Client: What is the target, and where is its site?

Consultant: It is a YraN family protein from Acetobacter, and the site is a largely helical surface bordered by loops and strand residues. All structures here are model-generated, and the binding effects are predicted from them rather than measured.

Client: Here is the target: MQRTSHLASRSERGRIAWQSGVNAESVAEQALLSHGWTILLRRARTPAGEIDLVALKDGRLSFIEVKKRQTHTLAVQSISERQRIRIMNGAELLLASHPQWDYDSVAFDVIVVDASNTARRIRDVFWQS

And the starting binder, a nanobody numbered sequentially along its chain: QVQLQESGGGLVQAGGSLRLSCAASGSIFSFRSVGWYRQAPGKEREFVAAILRTGPPYYADSVKGRFTISRDNAKNTVYLQMNSLKPEDTAVYYCAVFNVLSPSTAYWGQGTQVTVSS

Folding the sequences together gives this model.
Amino acid sequence: MQRTSHLASRSERGRIAWQSGVNAESVAEQALLSHGWTILLRRARTPAGEIDLVALKDGRLSFIEVKKRQTHTLAVQSISERQRIRIMNGAELLLASHPQWDYDSVAFDVIVVDASNTARRIRDVFWQS
Amino acid sequence: QVQLQESGGGLVQAGGSLRLSCAASGSIFSFRSVGWYRQAPGKEREFVAAILRTGPPYYADSVKGRFTISRDNAKNTVYLQMNSLKPEDTAVYYCAVFNVLSPSTAYWGQGTQVTVSS
Repeated sequence: MQRTSHLASRSERGRIAWQSGVNAESVAEQALLSHGWTILLRRARTPAGEIDLVALKDGRLSFIEVKKRQTHTLAVQSISERQRIRIMNGAELLLASHPQWDYDSVAFDVIVVDASNTARRIRDVFWQS
Repeated sequence: QVQLQESGGGLVQAGGSLRLSCAASGSIFSFRSVGWYRQAPGKEREFVAAILRTGPPYYADSVKGRFTISRDNAKNTVYLQMNSLKPEDTAVYYCAVFNVLSPSTAYWGQGTQVTVSS
């Protein structure tokens, strides 16, 4: 029994529409701007991977992962140890390559965007240690 | 306290090579990301290359393929091998050690002049 996994035209159309009109990263960016953040980088590429957003407010420089979920109440948006290491290494590269950035501290945040395009920021997901 | 000393700069013809060294001395935090930067007269300091605590080195597009950063832990030294030098590479070169979580604790060397004549 074989399902055709080829819904490429429908899923491609959906992805293109979301990316060109309203996508999770655009929602997250607007939420940050509306709360007084300055966006320093979008989709920043590094050898360790891509960082979705880099933003600055009141001396706090945040490296932000944007996640799209049906609701904000999904189980904790866990980030594996390997993913945390990759994101930390990417952030380190961006900090090293932008010595003109003026900041006091570094944070790692997740912004969850639900199906209603409502954004919620989860602070300090790359904790301690 | 960490003190950084660059060496190996000088005058070289275009197409030539130089190897810069950055030796750390004094009290040492565990090795962190180490970077090379350069500043030409009248320009802002720009990124050249970095080597992380872990992971691969990272290069500015303008030097990729020509420059190689490396670390010798036994000598507490970081190197920048510069090949196929161009007049546009003329600058004072600085090394720096960063702590990602505490950027105010970055340490910079005094710089070494590299001059590439055409």

How does A50N fare against that start?

Consultant: It is predicted to fare worse. In CDR2, Ala50 grazes target Ala96, while asparagine packs against it, and binder Arg32 gains contact with target Glu92. Placing a polar amide against a methyl group may be costly.

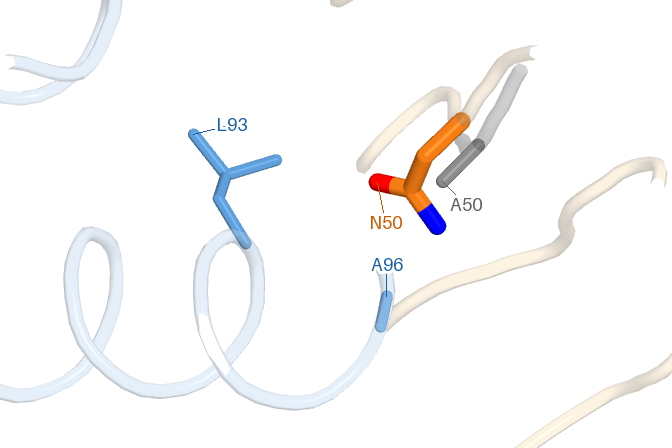
A50N near target Leu93 and Ala96, with the old side chain gray, the new orange and target residues blue. The close-ups each come from a single predicted structure, whose polar contacts are dashed; the text goes by what most predictions agree on, which may be fewer bonds.

Client: Is combining L52R, P56S and P103R favourable?

Consultant: No, the prediction is strongly unfavourable. In CDR2, Leu52 lies against target Asn89, Glu92 and Leu93, and Pro56 brushes target Pro47; CDR3's Pro103 meets target Tyr103. The variant has no reliable placement, and no single mutation can be blamed.

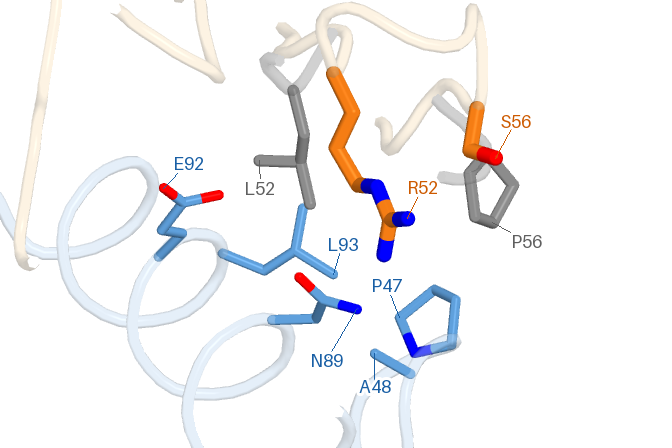
L52R and P56S near target Pro47, Asn89, Glu92 and Leu93.

Client: Should V100I bind worse than the running best?

Consultant: No, it is expected to bind better, and becomes the running best. Val100 in CDR3 touches target Glu92 and Leu95. Isoleucine keeps both and adds Ala91, so its extra carbon probably fills space along the helix.

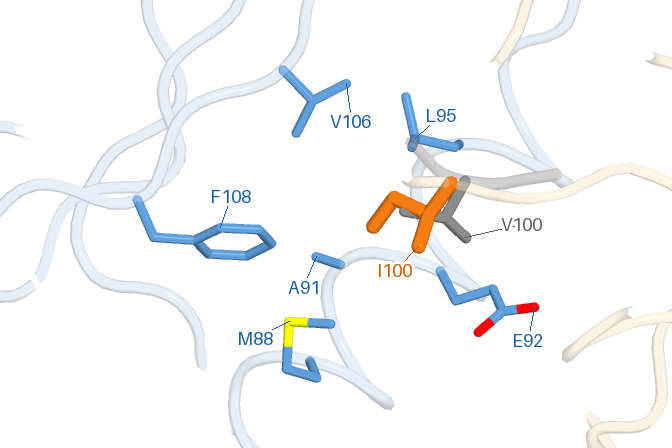
V100I near target Ala91, Glu92 and Leu95.

Client: Is binding better after S33P, P56S and Y58N?

Consultant: No, it is computed to be far worse, with no dependable pose. Ser33 in CDR1 hydrogen-bonds to target Glu92, partly through its backbone, where proline cannot donate. Binder Pro56 and Tyr58 both cover target Pro47, so small polar replacements could also hurt.

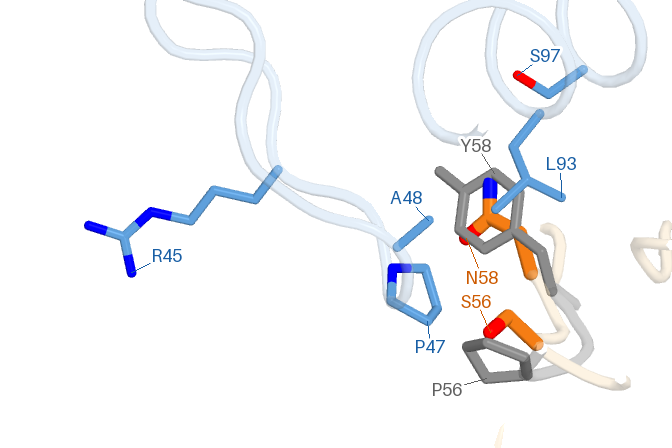
Y58N and P56S near target Pro47, Leu93 and Ser97.

Client: How does Y58H fare?

Consultant: It fares worse in the prediction. Tyr58 in CDR2 spans target Pro47, Leu93 and Ser97. The smaller, more polar histidine loses Ser97 and may suit this largely nonpolar patch less well.

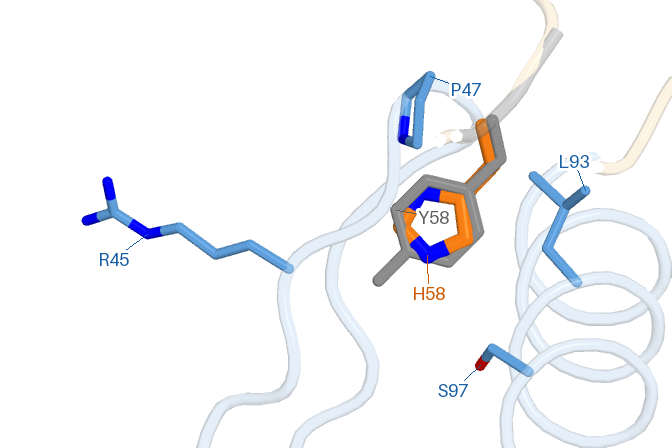
Y58H near target Pro47, Leu93 and Ser97.

Client: Are L52E, Y58P and P103S favourable together?

Consultant: No, they are modelled as very unfavourable. They replace side chains resting on target Leu93 and Tyr103, and glutamate might repel target Glu92. Without a trustworthy pose, that remains conjecture.

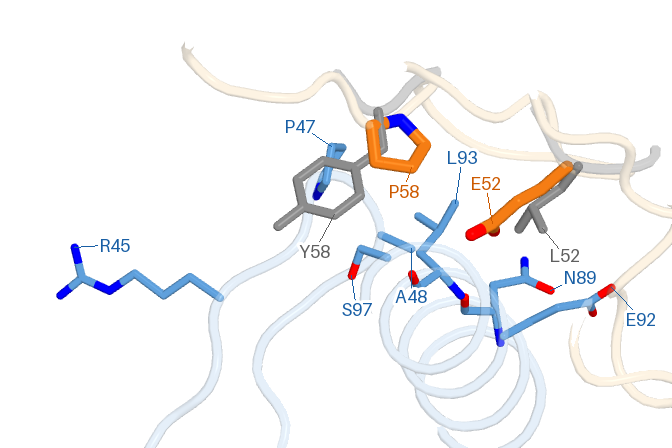
L52E and Y58P laid onto the earlier design's pose, near target Pro47, Glu92 and Leu93.

Client: Should P56I weaken binding?

Consultant: No, it is predicted to strengthen it, and is carried forward. Both side chains contact target Pro47, so the contacts don't explain the gain. Isoleucine may fit that ring more snugly.

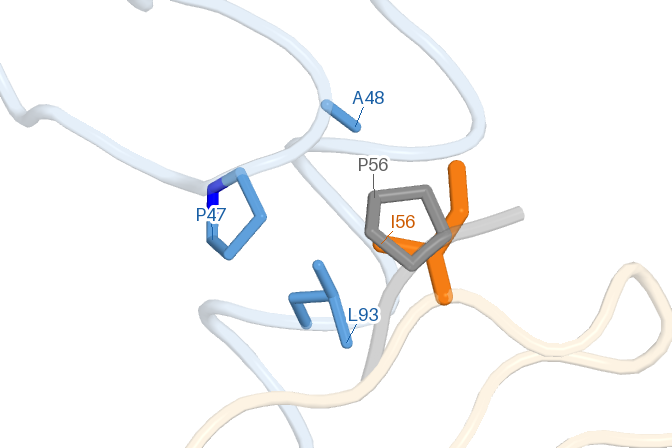
P56I near target Pro47, Ala48 and Leu93.

Client: Does binding improve with S33D?

Consultant: No, predicted binding is far worse. Binder Ser33 hydrogen-bonds to target Glu92, whereas aspartate sets a negative charge beside that acid, making repulsion the likely cause. Binder Ile56 also loses target Pro47.

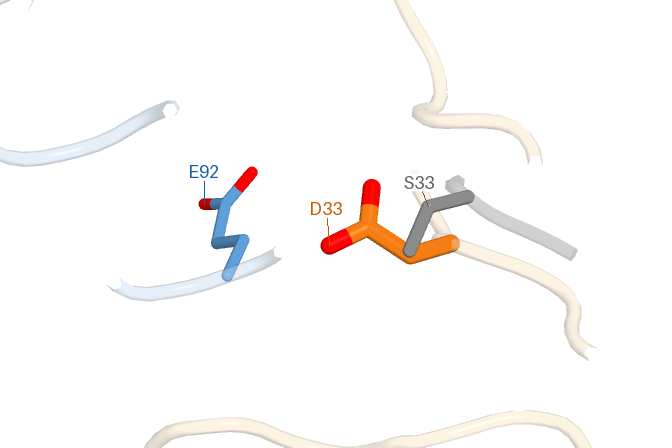
S33D beside target Glu92.

Client: How do L52F, P57M and I100V fare together?

Consultant: Far worse by prediction, with no convincing pose. I100V undoes an earlier gain, phenylalanine may crowd the target helix around Leu93, and methionine replaces a CDR2 proline that only skims target Pro47. Their shares cannot be separated.

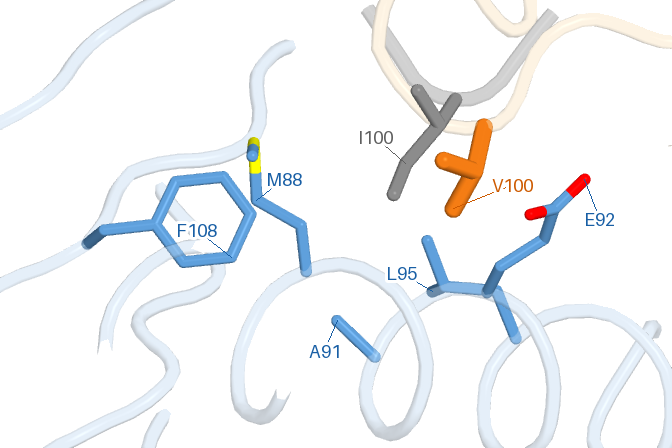
I100V near target Ala91, Glu92 and Leu95.

Client: Is the set L52Y, Y58K and P103E favourable?

Consultant: No, it is computed to be highly unfavourable, and the new contacts are uncertain. Extra bulk at binder position 52 could be responsible, as could charges replacing the residues that cover target Pro47 and Tyr103.

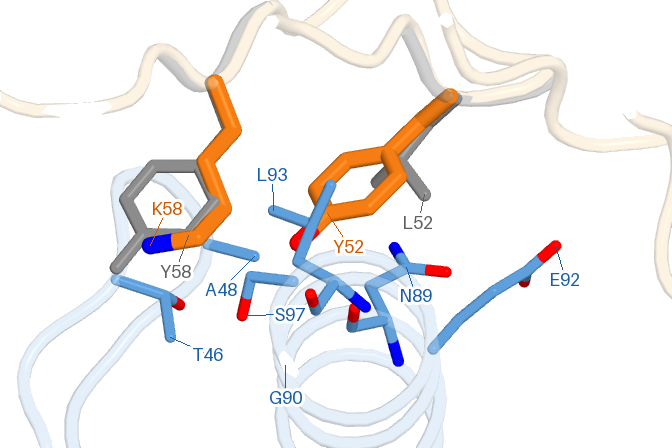
L52Y and Y58K laid onto the earlier design's pose, near target Asn89, Glu92, Leu93 and Ser97.

Client: Should the variant with S33A, Y58G and L101R bind worse?

Consultant: No, it is expected to bind about the same, and is not kept. Binder Ala33 loses target Glu92, and Gly58 gives up most of tyrosine's packing. Possibly in compensation, CDR3's Arg101 reaches target Trp127, where leucine has no steady contact, and binder Arg32 forms a salt bridge with Glu92.

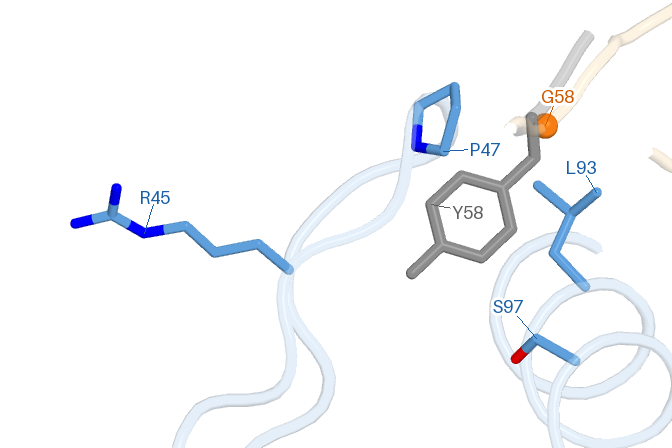
Y58G near target Pro47, Leu93 and Ser97.

Client: Is binding better after R53S, Y58M and L101R?

Consultant: Better, yes, as predicted, and all three join the running best. Binder Met58 retains target Pro47, Leu93 and Ser97, while Arg101 again meets target Trp127; arginine's flat tip often suits aromatic rings. CDR2 position 53 has no steady contact before or after. This variant alone cannot assign credit.

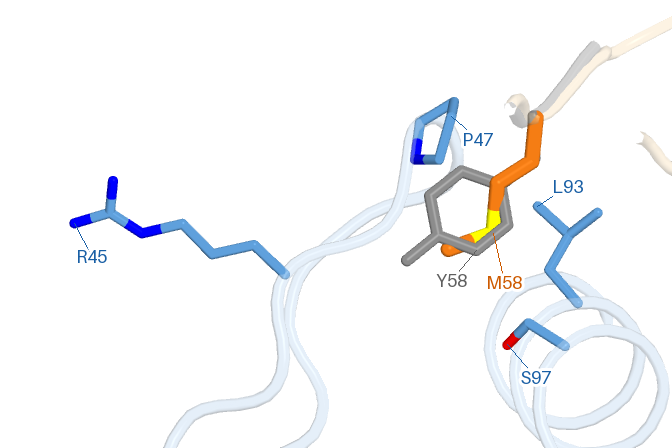
Y58M near target Pro47, Leu93 and Ser97.

Client: How does I56K compare?

Consultant: It is predicted to fare worse. Lysine keeps isoleucine's contact with target Pro47 and adds Ala48, but these nonpolar side chains probably offer its charge little.

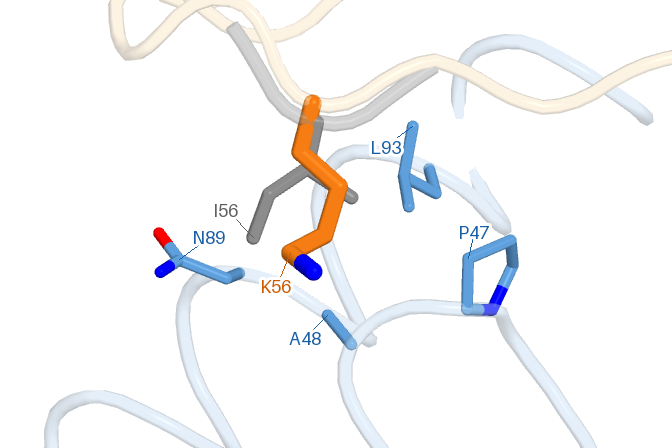
I56K near target Pro47 and Ala48.

Client: Is M58Y a favourable change?

Consultant: No, it is modelled as unfavourable, which isolates methionine as preferable in this background. Both residues touch target Pro47, Leu93 and Ser97, so the contacts leave the reason open; a flexible chain may settle better than a rigid ring.

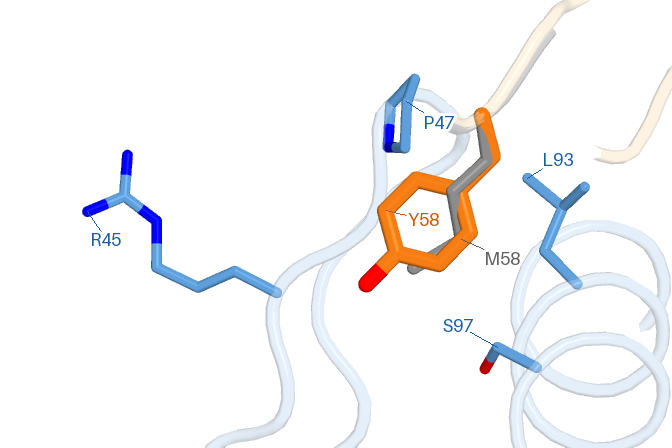
M58Y near target Pro47, Leu93 and Ser97.

Client: Should T105R bind worse?

Consultant: No, predicted binding is about the same, so threonine stays. Thr105 in CDR3 has no steady contact, and arginine only grazes target Asp102 and Tyr103. Binder Phe98 picks up target Ala96 without evident benefit.

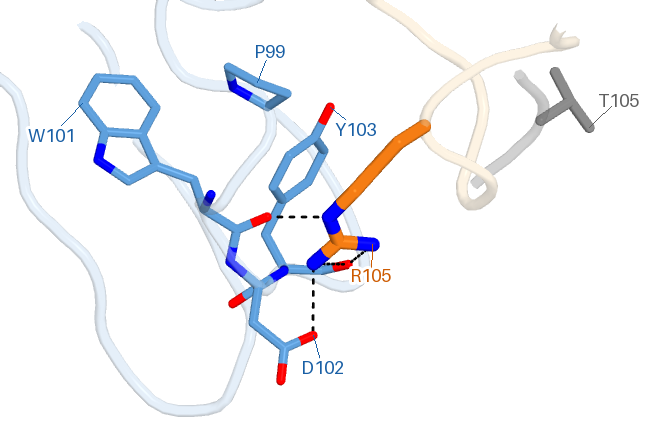
T105R, with the old binder laid onto the new pose, near target Asp102 and Tyr103.

Client: Is binding better with S33V, L52I and N99S?

Consultant: No, it is essentially unchanged in the prediction, and none is kept. Binder Val33 touches target Glu92 more than serine does, while Ile52 loses it but holds Asn89 and Leu93. CDR3 position 99 stays out of steady contact. Binder Ile56, Phe98 and Ile100 gain target Ala48, Ala96 and Met88 respectively, with no net advantage.

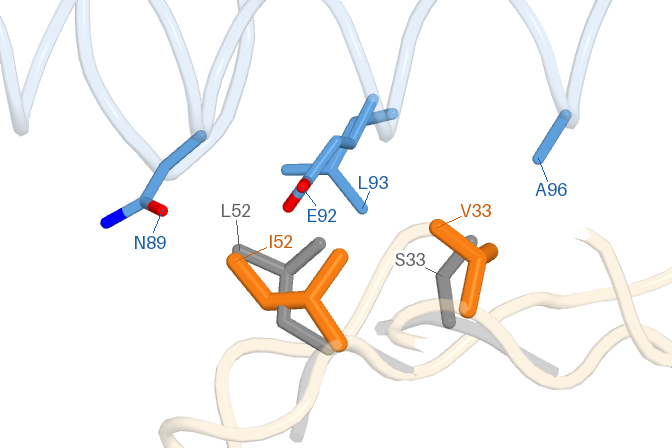
L52I and S33V near target Asn89, Glu92 and Leu93.

Client: How does L52I fare alone?

Consultant: About equally, by prediction, so leucine stays. Both isomers rest on target Asn89, Glu92 and Leu93, suggesting either shape fits. New hydrogen bonds from binder Ser53 to target Glu92 and binder Thr54 to target Asn89 bring no clear gain.

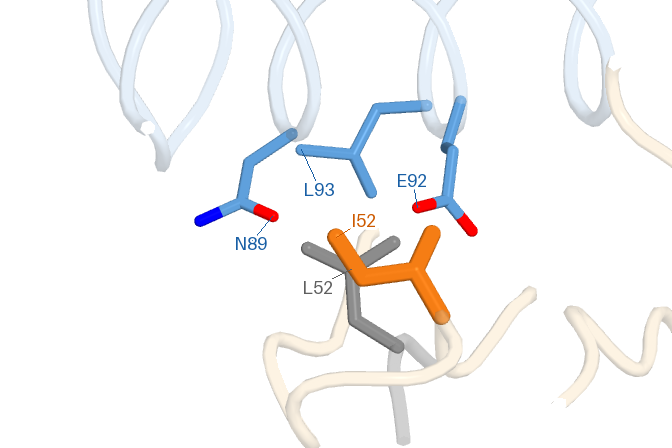
L52I near target Asn89, Glu92 and Leu93.

Client: Are S33K, I100T and P103I favourable together?

Consultant: No, the prediction is unfavourable. The pose shifts: binder Lys33 and Arg101 form salt bridges with target Glu92, which binder Leu52 no longer touches. Thr100 loses isoleucine's contacts with target Ala91, Glu92, Leu95 and Phe108, and binder Ile103 loses target Tyr103. The lost packing seems to outweigh the new charge pairs.

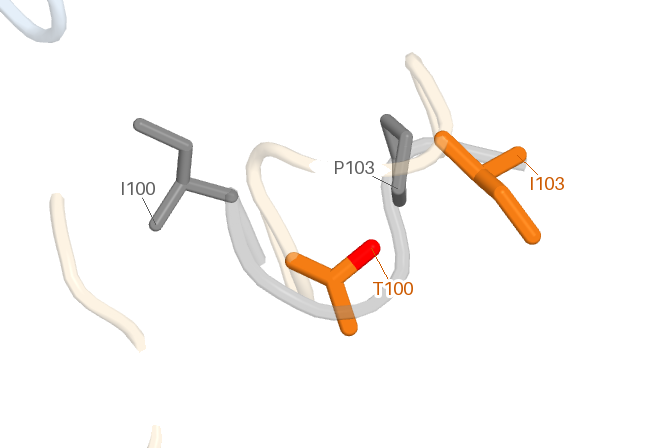
I100T and P103I, with the old binder laid onto the new pose and no target residue close enough to draw.

Client: Which design is best overall?

Consultant: The one carrying R53S, P56I, Y58M, V100I and L101R. It is predicted to bind far better than the start, with moderate confidence in its interface: QVQLQESGGGLVQAGGSLRLSCAASGSIFSFRSVGWYRQAPGKEREFVAAILSTGIPMYADSVKGRFTISRDNAKNTVYLQMNSLKPEDTAVYYCAVFNIRSPSTAYWGQGTQVTVSS

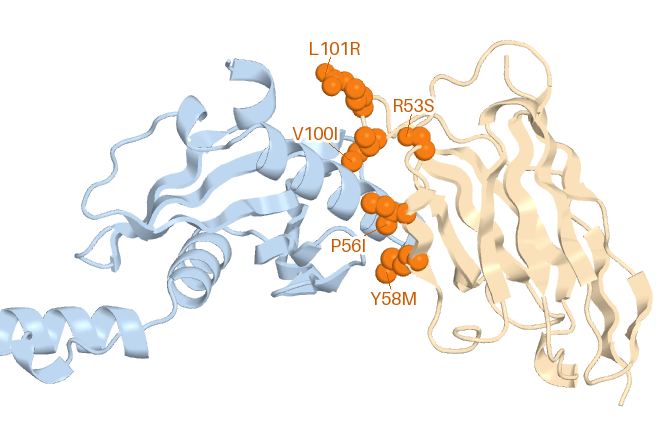
The final complex, with the target pale blue, the binder pale orange and side chains differing from the start as orange spheres.

Client: What does this target want from a binder?

Consultant: The predictions favour nonpolar packing around a polar contact at target Glu92. Single mutations support binder Ile100 against target Ala91, Leu95 and Phe108, Ile56 on target Pro47, and Met58 across target Pro47, Leu93 and Ser97. Binder position 52 accepts leucine or isoleucine.

Binder Arg32 pairs with target Glu92, Arg101 rests on target Trp127, and Pro103 on target Tyr103. Framework Tyr37 and Phe47 cover target Ala96, with Tyr37 hydrogen-bonding to its backbone. None of these is tested alone.

The predictions disfavour aspartate at binder position 33, asparagine at 50, lysine at 56 and histidine at 58, and caution against trading CDR3 packing for salt bridges.